The surface this binder covers combines a helix rich in charged side chains with a stretch of strands and loops offering exposed backbone and hydrophobic patches. It belongs to an acyl-CoA N-acyltransferase from Pleosporomycetidae, and its partner is an 87-residue minibinder.

Target sequence: MSTEQKEESARTKRLLIRPLRLDDANDVFLMRSNPEVMEFTSALPSTDIQKSRDWVSDCITRSNCHNFSMELLPSASTTTSSPEENAMPAPRVIGVIGAMRTPEVGYMINAEYWGKGYASEALQGYMPIFFDHYSGEERHDFADALVDTTHAPSRRVLEKAGFKLLEIRERDFKSPTQGIRDTCVYRMARPA

Starting binder: MKKIPKLSFYEATLFDEERDRDIDLQITFRQDKDGKISVRASDGFLDLTEDLAKKILKLAEKGELKPNKSITNFTIKKFELVSIEEL

Structure prediction before any mutation:
């Protein structure tokens, strides 16, 4: 019996963008426990995998959430040279993208996969899903992305994806590791 | 005479009635030059209306936001001021 609607998903060159699942939690923990990944967020790195499982569950079940995994396609692992047998296996999921508080969208990517264009690729796959999902009773005519003013790589990714700088919020929040932070608000309008 | 945003930084423990668990949060209340209040919370899910945020902050500043008081679907177990940043 197949009564579920599926196919809120997108395939890019290297990624399957598909709904976040509870069994992604171990790969999510790799990201949320990493101080470099969490540096520009309002949260401390997680030291407890159960809290990462709870976070994933909340991302799936809360009504104002719409969240997706960046799952690597087999073609994304093109390197065949592995000189040591004890090399760590690649994670299945290298990132999360979506909304935890609509119309705000965000993403995080495993630090081992930075600088390879995955963020832009994921945004291209996800943003049509976001706008299609929020086209009915909870229609959004734009999406916002919040990024630390000093986080130049994230700002470039957003600009390349078609987000435009809307405002800078000076003294937006206090980071547990960096003190008071200024935030750029970037906005993408719903495509015509 | 230009006003700058005021930040009030709190550490809180809220009992999530729906999920039957405690959530530990770091919460920033930001009041801009026009008196508008916005909130950022460490878990990213806390979404308060401006009116509720004003009420909560006012009570917290007076020391009247006590354990067992409800905020939306949460019950307060701890709500403690850590710092206020002005100017």
């Amino acid at each position: 019996m197949s009564t579920e609607q599926k196919e809120e998903s997108a395939r890019t060159k290297r990624l399957l963008i598909r709904p976040l699942r509870l069994d992604d939690a171990n790969d999510v923990f790799l990201m949320r426990s990493n101080p470099e990944v969490m540096e520009f967020t309002s949260a401390l790195p997680s030291t407890d995998i159960q809290k990462s499982r709870d976070w994933v569950s909340d991302c799936i079940t809360r009504s104002n959430c719409h969240n997706f995994s960046m799952e690597l396609l087999p073609s994304a692992s093109t390197t065949t040279s592995s000189p040591e047998e004890n090399a760590m296996p690649a994670p299945r999921v290298i990132g999360v993208i979506g909304a935890m508080r609509t119309p705000e969208v965000g993403y995080m990517i495993n630090a081992e996969y930075w600088g390879k264009g995955y963020a832009s690729e994921a945004l291209q796959g996800y943003m049509p899903i976001f706008f299609d999902h929020y086209s009915g009773e909870e229609r959004h005519d734009f999406a916002d992305a919040l990024v630390d003013t000093t986080h130049a790589p994230s700002r470039r990714v957003l600009e390349k994806a078609g987000f435009k700088l809307l405002e800078i919020r000076e003294r937006d929040f206090k980071s547990p590791t960096q003190g008071i932070r200024d935030t750029c608000v970037y906005r993408m309008a719903r495509p015509a | 005479m230009k006003k700058i945003p005021k930040l009030s930084f709190y550490e809180a423990t809220l009992f999530d009635e729906e999920r039957d668990r405690d959530i530990d949060l770091q919460i920033t209340f930001r009041q801009d030059k026009d008196g508008k209040i916005s909130v950022r919370a460490s878990d990213g899910f806390l979404d308060l209306t401006e009116d509720l945020a004003k009420k909560i902050l006012k009570l917290a500043e007076k020391g009247e936001l006590k354990p067992n008081k409800s905020i939306t679907n949460f019950t307060i177990k701890k709500f403690e001021l850590v710092s206020i940043e002005e100017l």

All structures and binding outcomes here are computational predictions; none has been measured. Each candidate mutates the parent, the best design so far, and residues are the binder's unless assigned to the target.

Does I4E, at a loop position with no steady target contact, damage the interface? Yes, predicted binding suffers. E4 finds no steady partner either. Elsewhere, F9 gains target P176, D43 pairs with target R32, and L7 loses target R171, shifts that do not readily explain the decline.

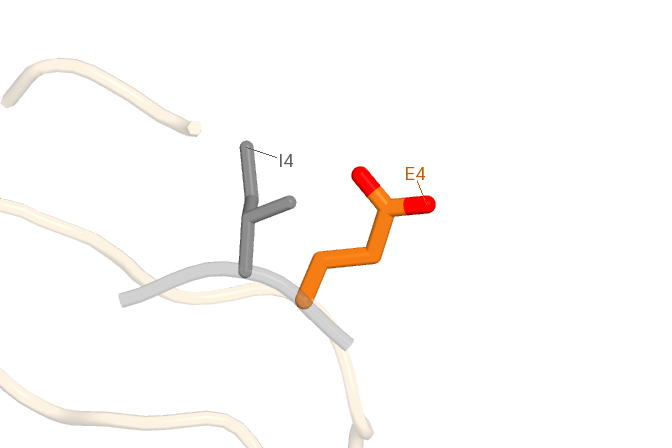
I4E, with the old binder overlaid on the new pose, the old side chain gray and the new orange; target residues, otherwise blue, are too distant to appear. In every panel, a dashed line is a polar contact in that particular model; the text goes by what most predictions agree on, which may be fewer bonds.

L7 rests against target R171 and I180, R40 meets target D172 and F173, and F45 nestles among target residues including W55, D58 and M100. Could L7P, R40K and F45E tighten the hold? No, the predicted hold is far looser, with no reliable binding arrangement. Proline may disrupt the strand and glutamate may suit the aromatic ring's site poorly, but their effects cannot be separated.

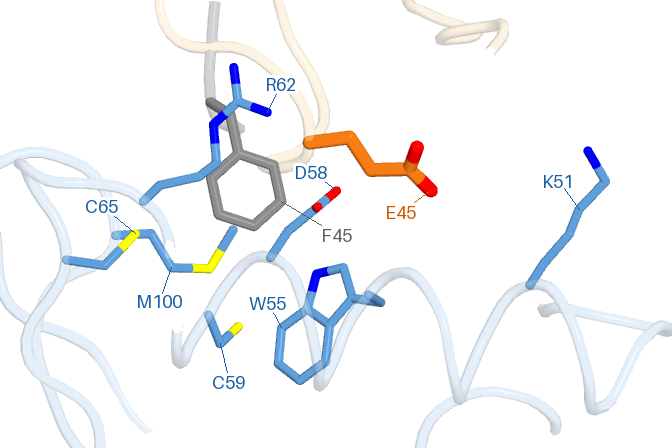
F45E, overlaid on the parent's pose, among target W55, D58, R62 and M100.

On the third strand, R40 forms a salt bridge with target D172 and lies against target F173, near the like charge of target R101. Does R40I alone improve recognition? No, predicted recognition worsens sharply. The binder cannot be placed with confidence, perhaps because a branched hydrocarbon offers nothing to these charged neighbours.

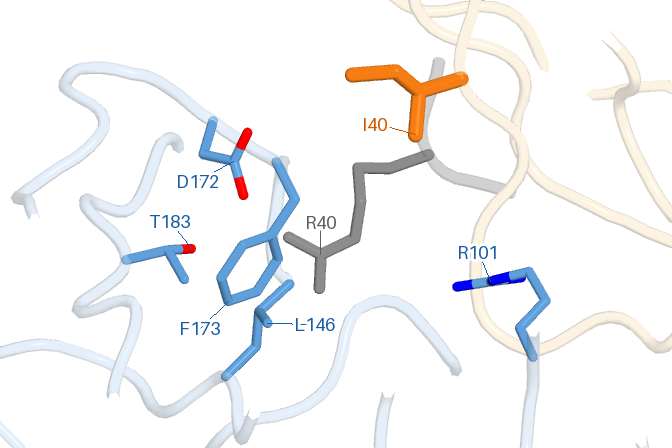
R40I beside target R101, D172 and F173.

Loop residue R19 pairs with target D58 and leans on target R62 despite their shared charge. Is R19I a mutation you would regret ordering? Probably; computed binding gets worse. I19 touches both residues, but the lost salt bridge may outweigh new hydrogen bonds from E18 to target S63 and from R40 to target T183.

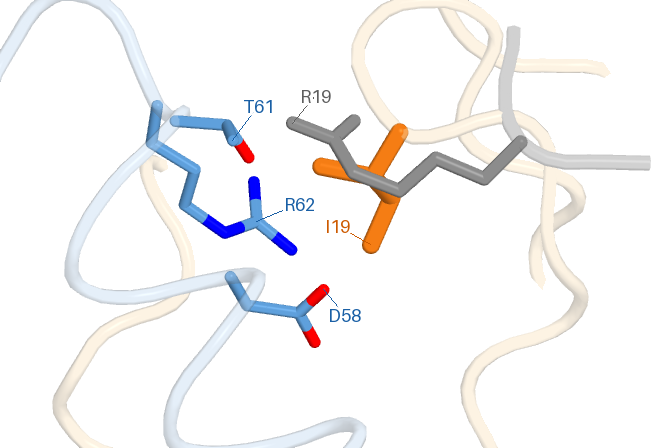
R19I beside target D58, T61 and R62.

R30 hydrogen-bonds to the backbone of target E170 and R171, S83 bonds to target K174, and E86 grazes target R171. How do R30M, S83G and E86Q affect affinity? Predicted affinity falls steeply, and no dependable complex emerges. Neither methionine nor glycine can supply those side-chain hydrogen bonds, a plausible cause, though no mutation is tested alone.

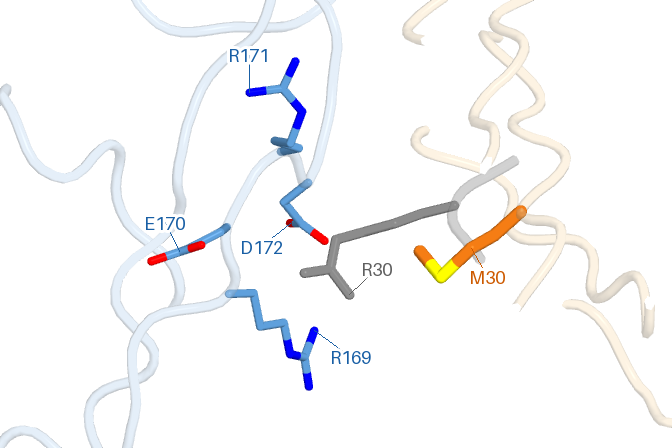
R30M beside target R169, E170, R171 and D172.

Suppose L7I, R40Y and S42A alter the side chains touching target R171 and I180, target D172 and F173, and target A43, respectively. Is binding predicted to drop? Yes, substantially, and the new contacts are uncertain. Losing the charge of R40 may contribute, although the other mutations could matter too.

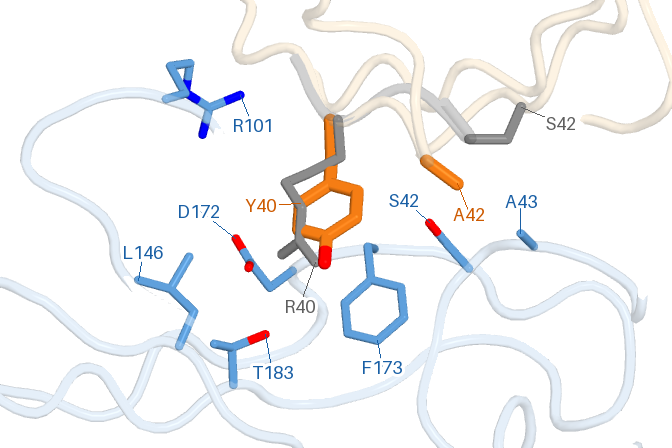
R40Y and S42A near target A43, R101, D172 and F173.

Does R40Q, putting a neutral polar side chain where arginine meets target D172 and F173, harm the interface? Yes, binding is expected to suffer. Q40 keeps the contact with target F173 but loses the salt bridge. The setback is milder than with isoleucine, suggesting that a flexible polar side chain does part of arginine's job.

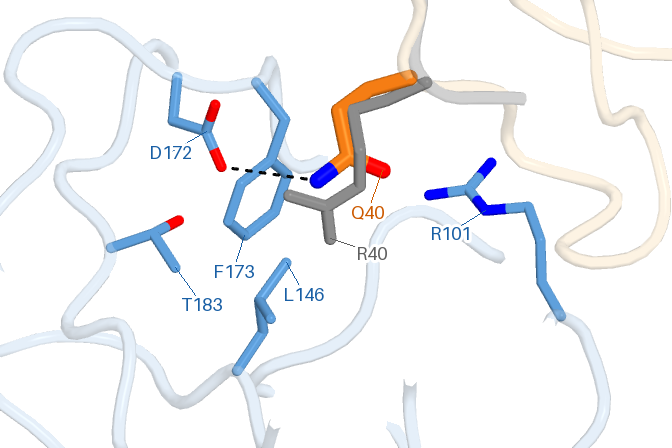
R40Q beside target R101, D172 and F173.

Loop residue D43 only brushes target W55 and M100. Could D43E give a tighter hold? Yes, the modelled hold tightens, and this candidate becomes the parent. E43 forms a salt bridge with target R32 and a hydrogen bond to target W55, while L7 loses target R171. The extra methylene probably lets the carboxylate reach both partners.

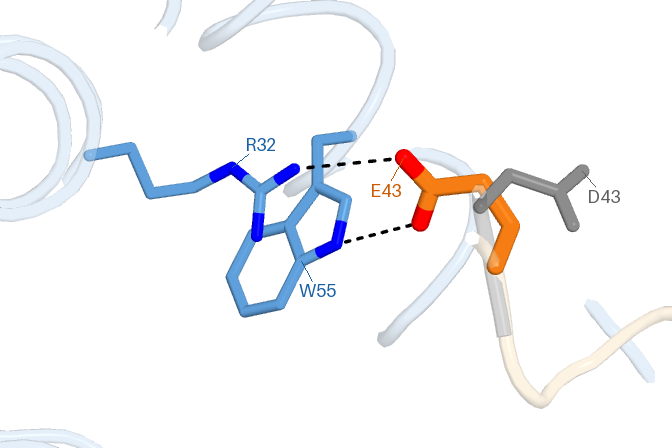
D43E beside target R32 and W55.

In this parent, R30 still bonds to target backbone, F45 lies against target D58 and R62 while its backbone bonds to target N64, and D47 touches target R101. Do R30A, F45Y and D47K improve recognition? No, computed recognition is much worse, with no trustworthy placement. Alanine cannot make arginine's hydrogen bonds and lysine may repel target R101, but the blame cannot be apportioned.

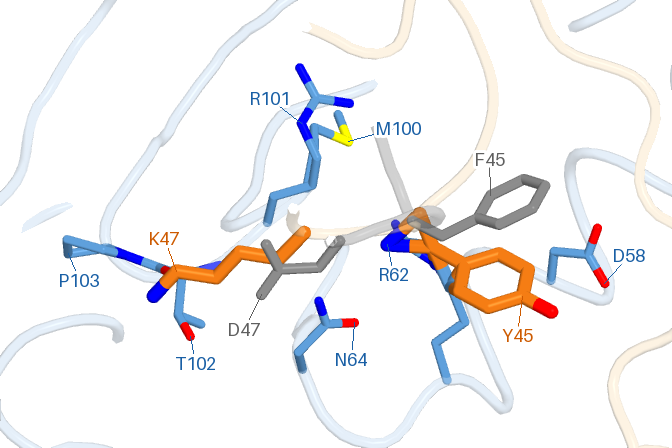
F45Y and D47K near target D58, R62, N64 and R101.

D47 touches target R101, S83 hydrogen-bonds to target K174, and terminal L87 rests on target R171. Would you regret ordering D47S, S83M and L87Q? Probably; predicted binding is far weaker. The binder's position is unresolved, so the loss of these contacts is only a possible explanation.

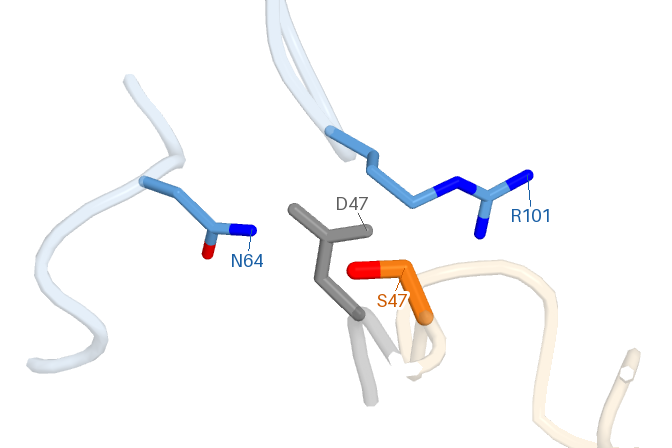
D47S beside target N64 and R101.

D16 pairs with target R62, R21 pairs with target D54 and D58, and T28 touches target F173 while bonding to the backbone of target K174. What do D16W, R21Y and T28E do to affinity? Modelled affinity decreases greatly, leaving no convincing bound arrangement. Replacing charged partners of the helix with aromatic rings is a likely cost, though T28E may share responsibility.

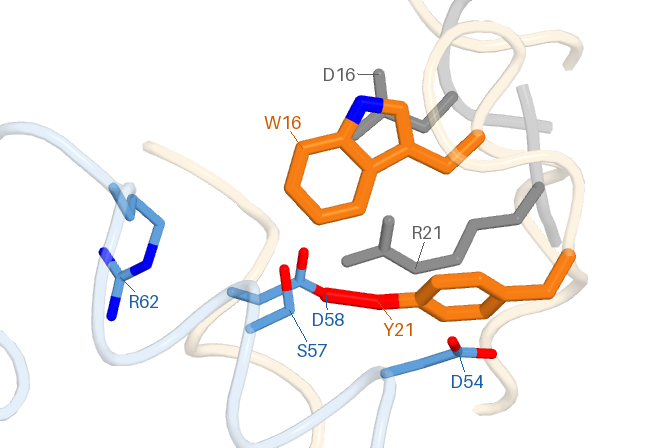
R21Y and D16W near target D54, D58 and R62.

Assume R19E reverses the charge that pairs with target D58 and sits beside target R62. Is binding predicted to drop? Yes, it is predicted to fall. E19 puts a negative charge near target D58, probably turning attraction into repulsion.

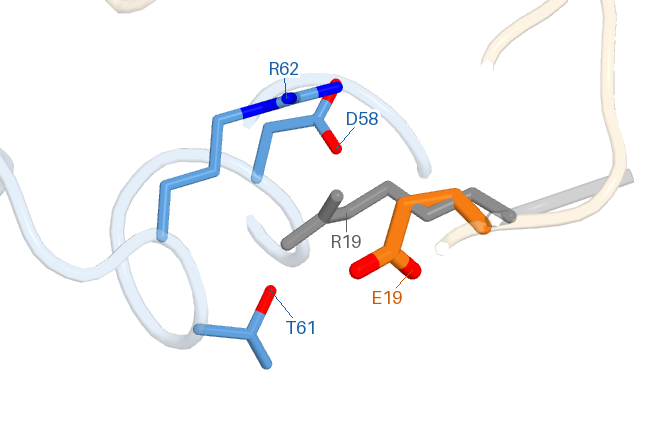
R19E beside target D58, T61 and R62.

F9 lies against target K174 and P176, while R19 and D24 form salt bridges with target D58 and K51, respectively. Do F9Y, R19Q and D24E damage the interface? No, predicted binding holds about level, and the parent stays. Y9 keeps target K174, while Q19 and E24 only skim the helix. The contacts do not explain this tolerance, which shows that R19 is not indispensable in every setting.

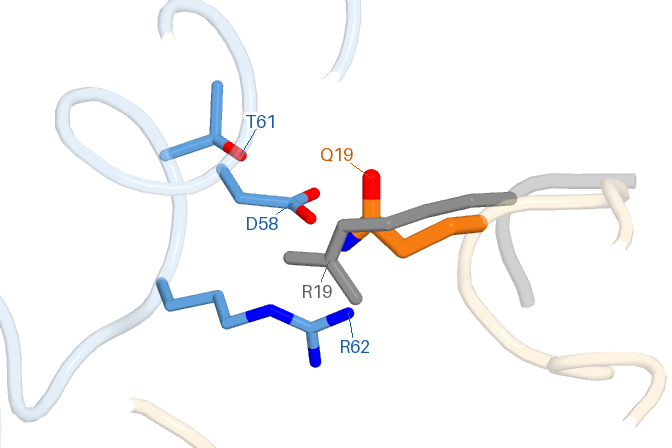
R19Q beside target D58, T61 and R62.

Could D47G, removing the loop side chain that touches target R101, tighten the hold? No, a looser hold is predicted. G47 merely grazes target R62. Lost packing or a floppier loop may be responsible, even though R40 no longer sits close to the like charge of target R101.

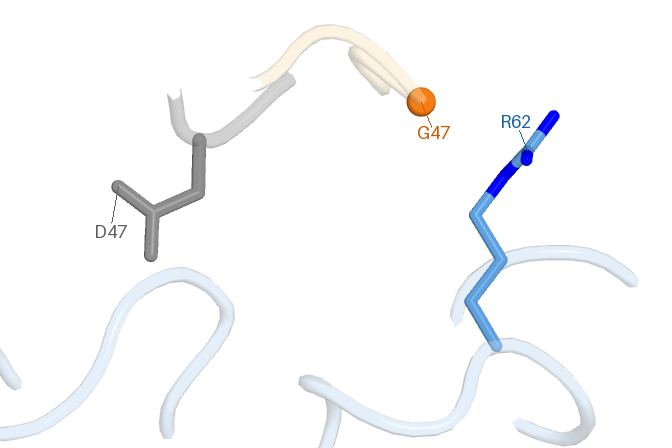
D47G near target R62, with the old binder overlaid on the new pose.

I4 has no steady partner, while on the second strand Q26 now touches target L44, and T28 meets target F173 and the backbone of target K174. Do I4E, Q26F and T28N improve recognition? Yes, predicted recognition improves, and all three are carried forward. F26 spans target L44 and P176; N28 keeps threonine's contacts and adds packing against target K174. Binder S42 gains target S42, and L7 loses target I180. Since E4 still lacks a steady contact and was unfavorable alone in the starting design, the gain probably comes from the strand mutations, though neither is isolated.

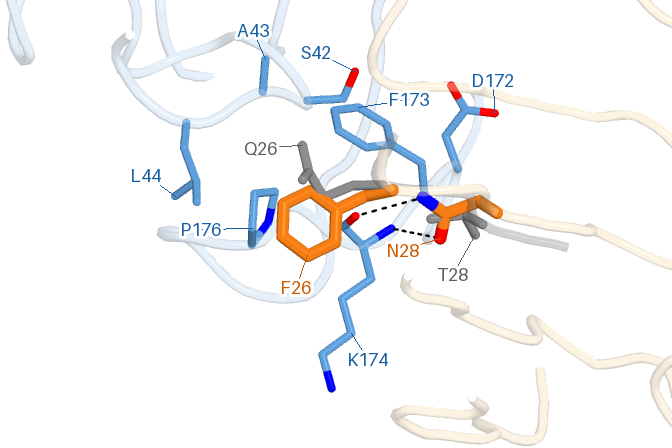
T28N and Q26F near target L44, F173, K174 and P176.

The best design overall carries I4E, Q26F, T28N and D43E. It is predicted to bind far better than the start, with a confidently modelled interface.

Final binder: MKKEPKLSFYEATLFDEERDRDIDLFINFRQDKDGKISVRASEGFLDLTEDLAKKILKLAEKGELKPNKSITNFTIKKFELVSIEEL

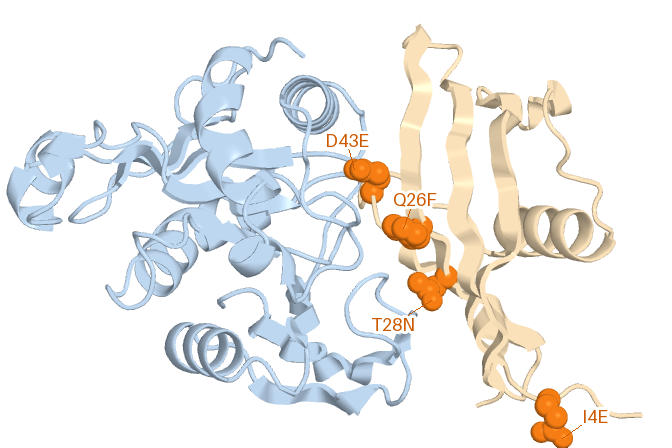
The final complex, with the target pale blue, the binder pale orange and the side chains that differ from the start as orange spheres.

Against this target's helix, the predictions favor complementary charges: D16 facing target R62, R19 and R21 facing target D58, R21 also reaching target D54, and D24 facing target K51. Aromatic F45 packs alongside. Glutamate is preferred to aspartate at binder position 43, although its bonds to target R32 and W55 are not evident in the final model.

Along the target's strands and loops, the predictions favor arginine at binder position 40 for target D172 and F173, aspartate at 47 beside target R101, and hydrogen-bonding side chains at 28, 30 and 83 for target E170, R171 and K174. Aromatic F9 and F26 cover target P176. Single mutations support the preferences at binder positions 19, 40, 43 and 47; the others rest on contacts and combined changes. The predictions argue against isoleucine or glutamine at 40, isoleucine or glutamate at 19, and glycine at 47, and most candidates that replace several contacting side chains at once fare far worse.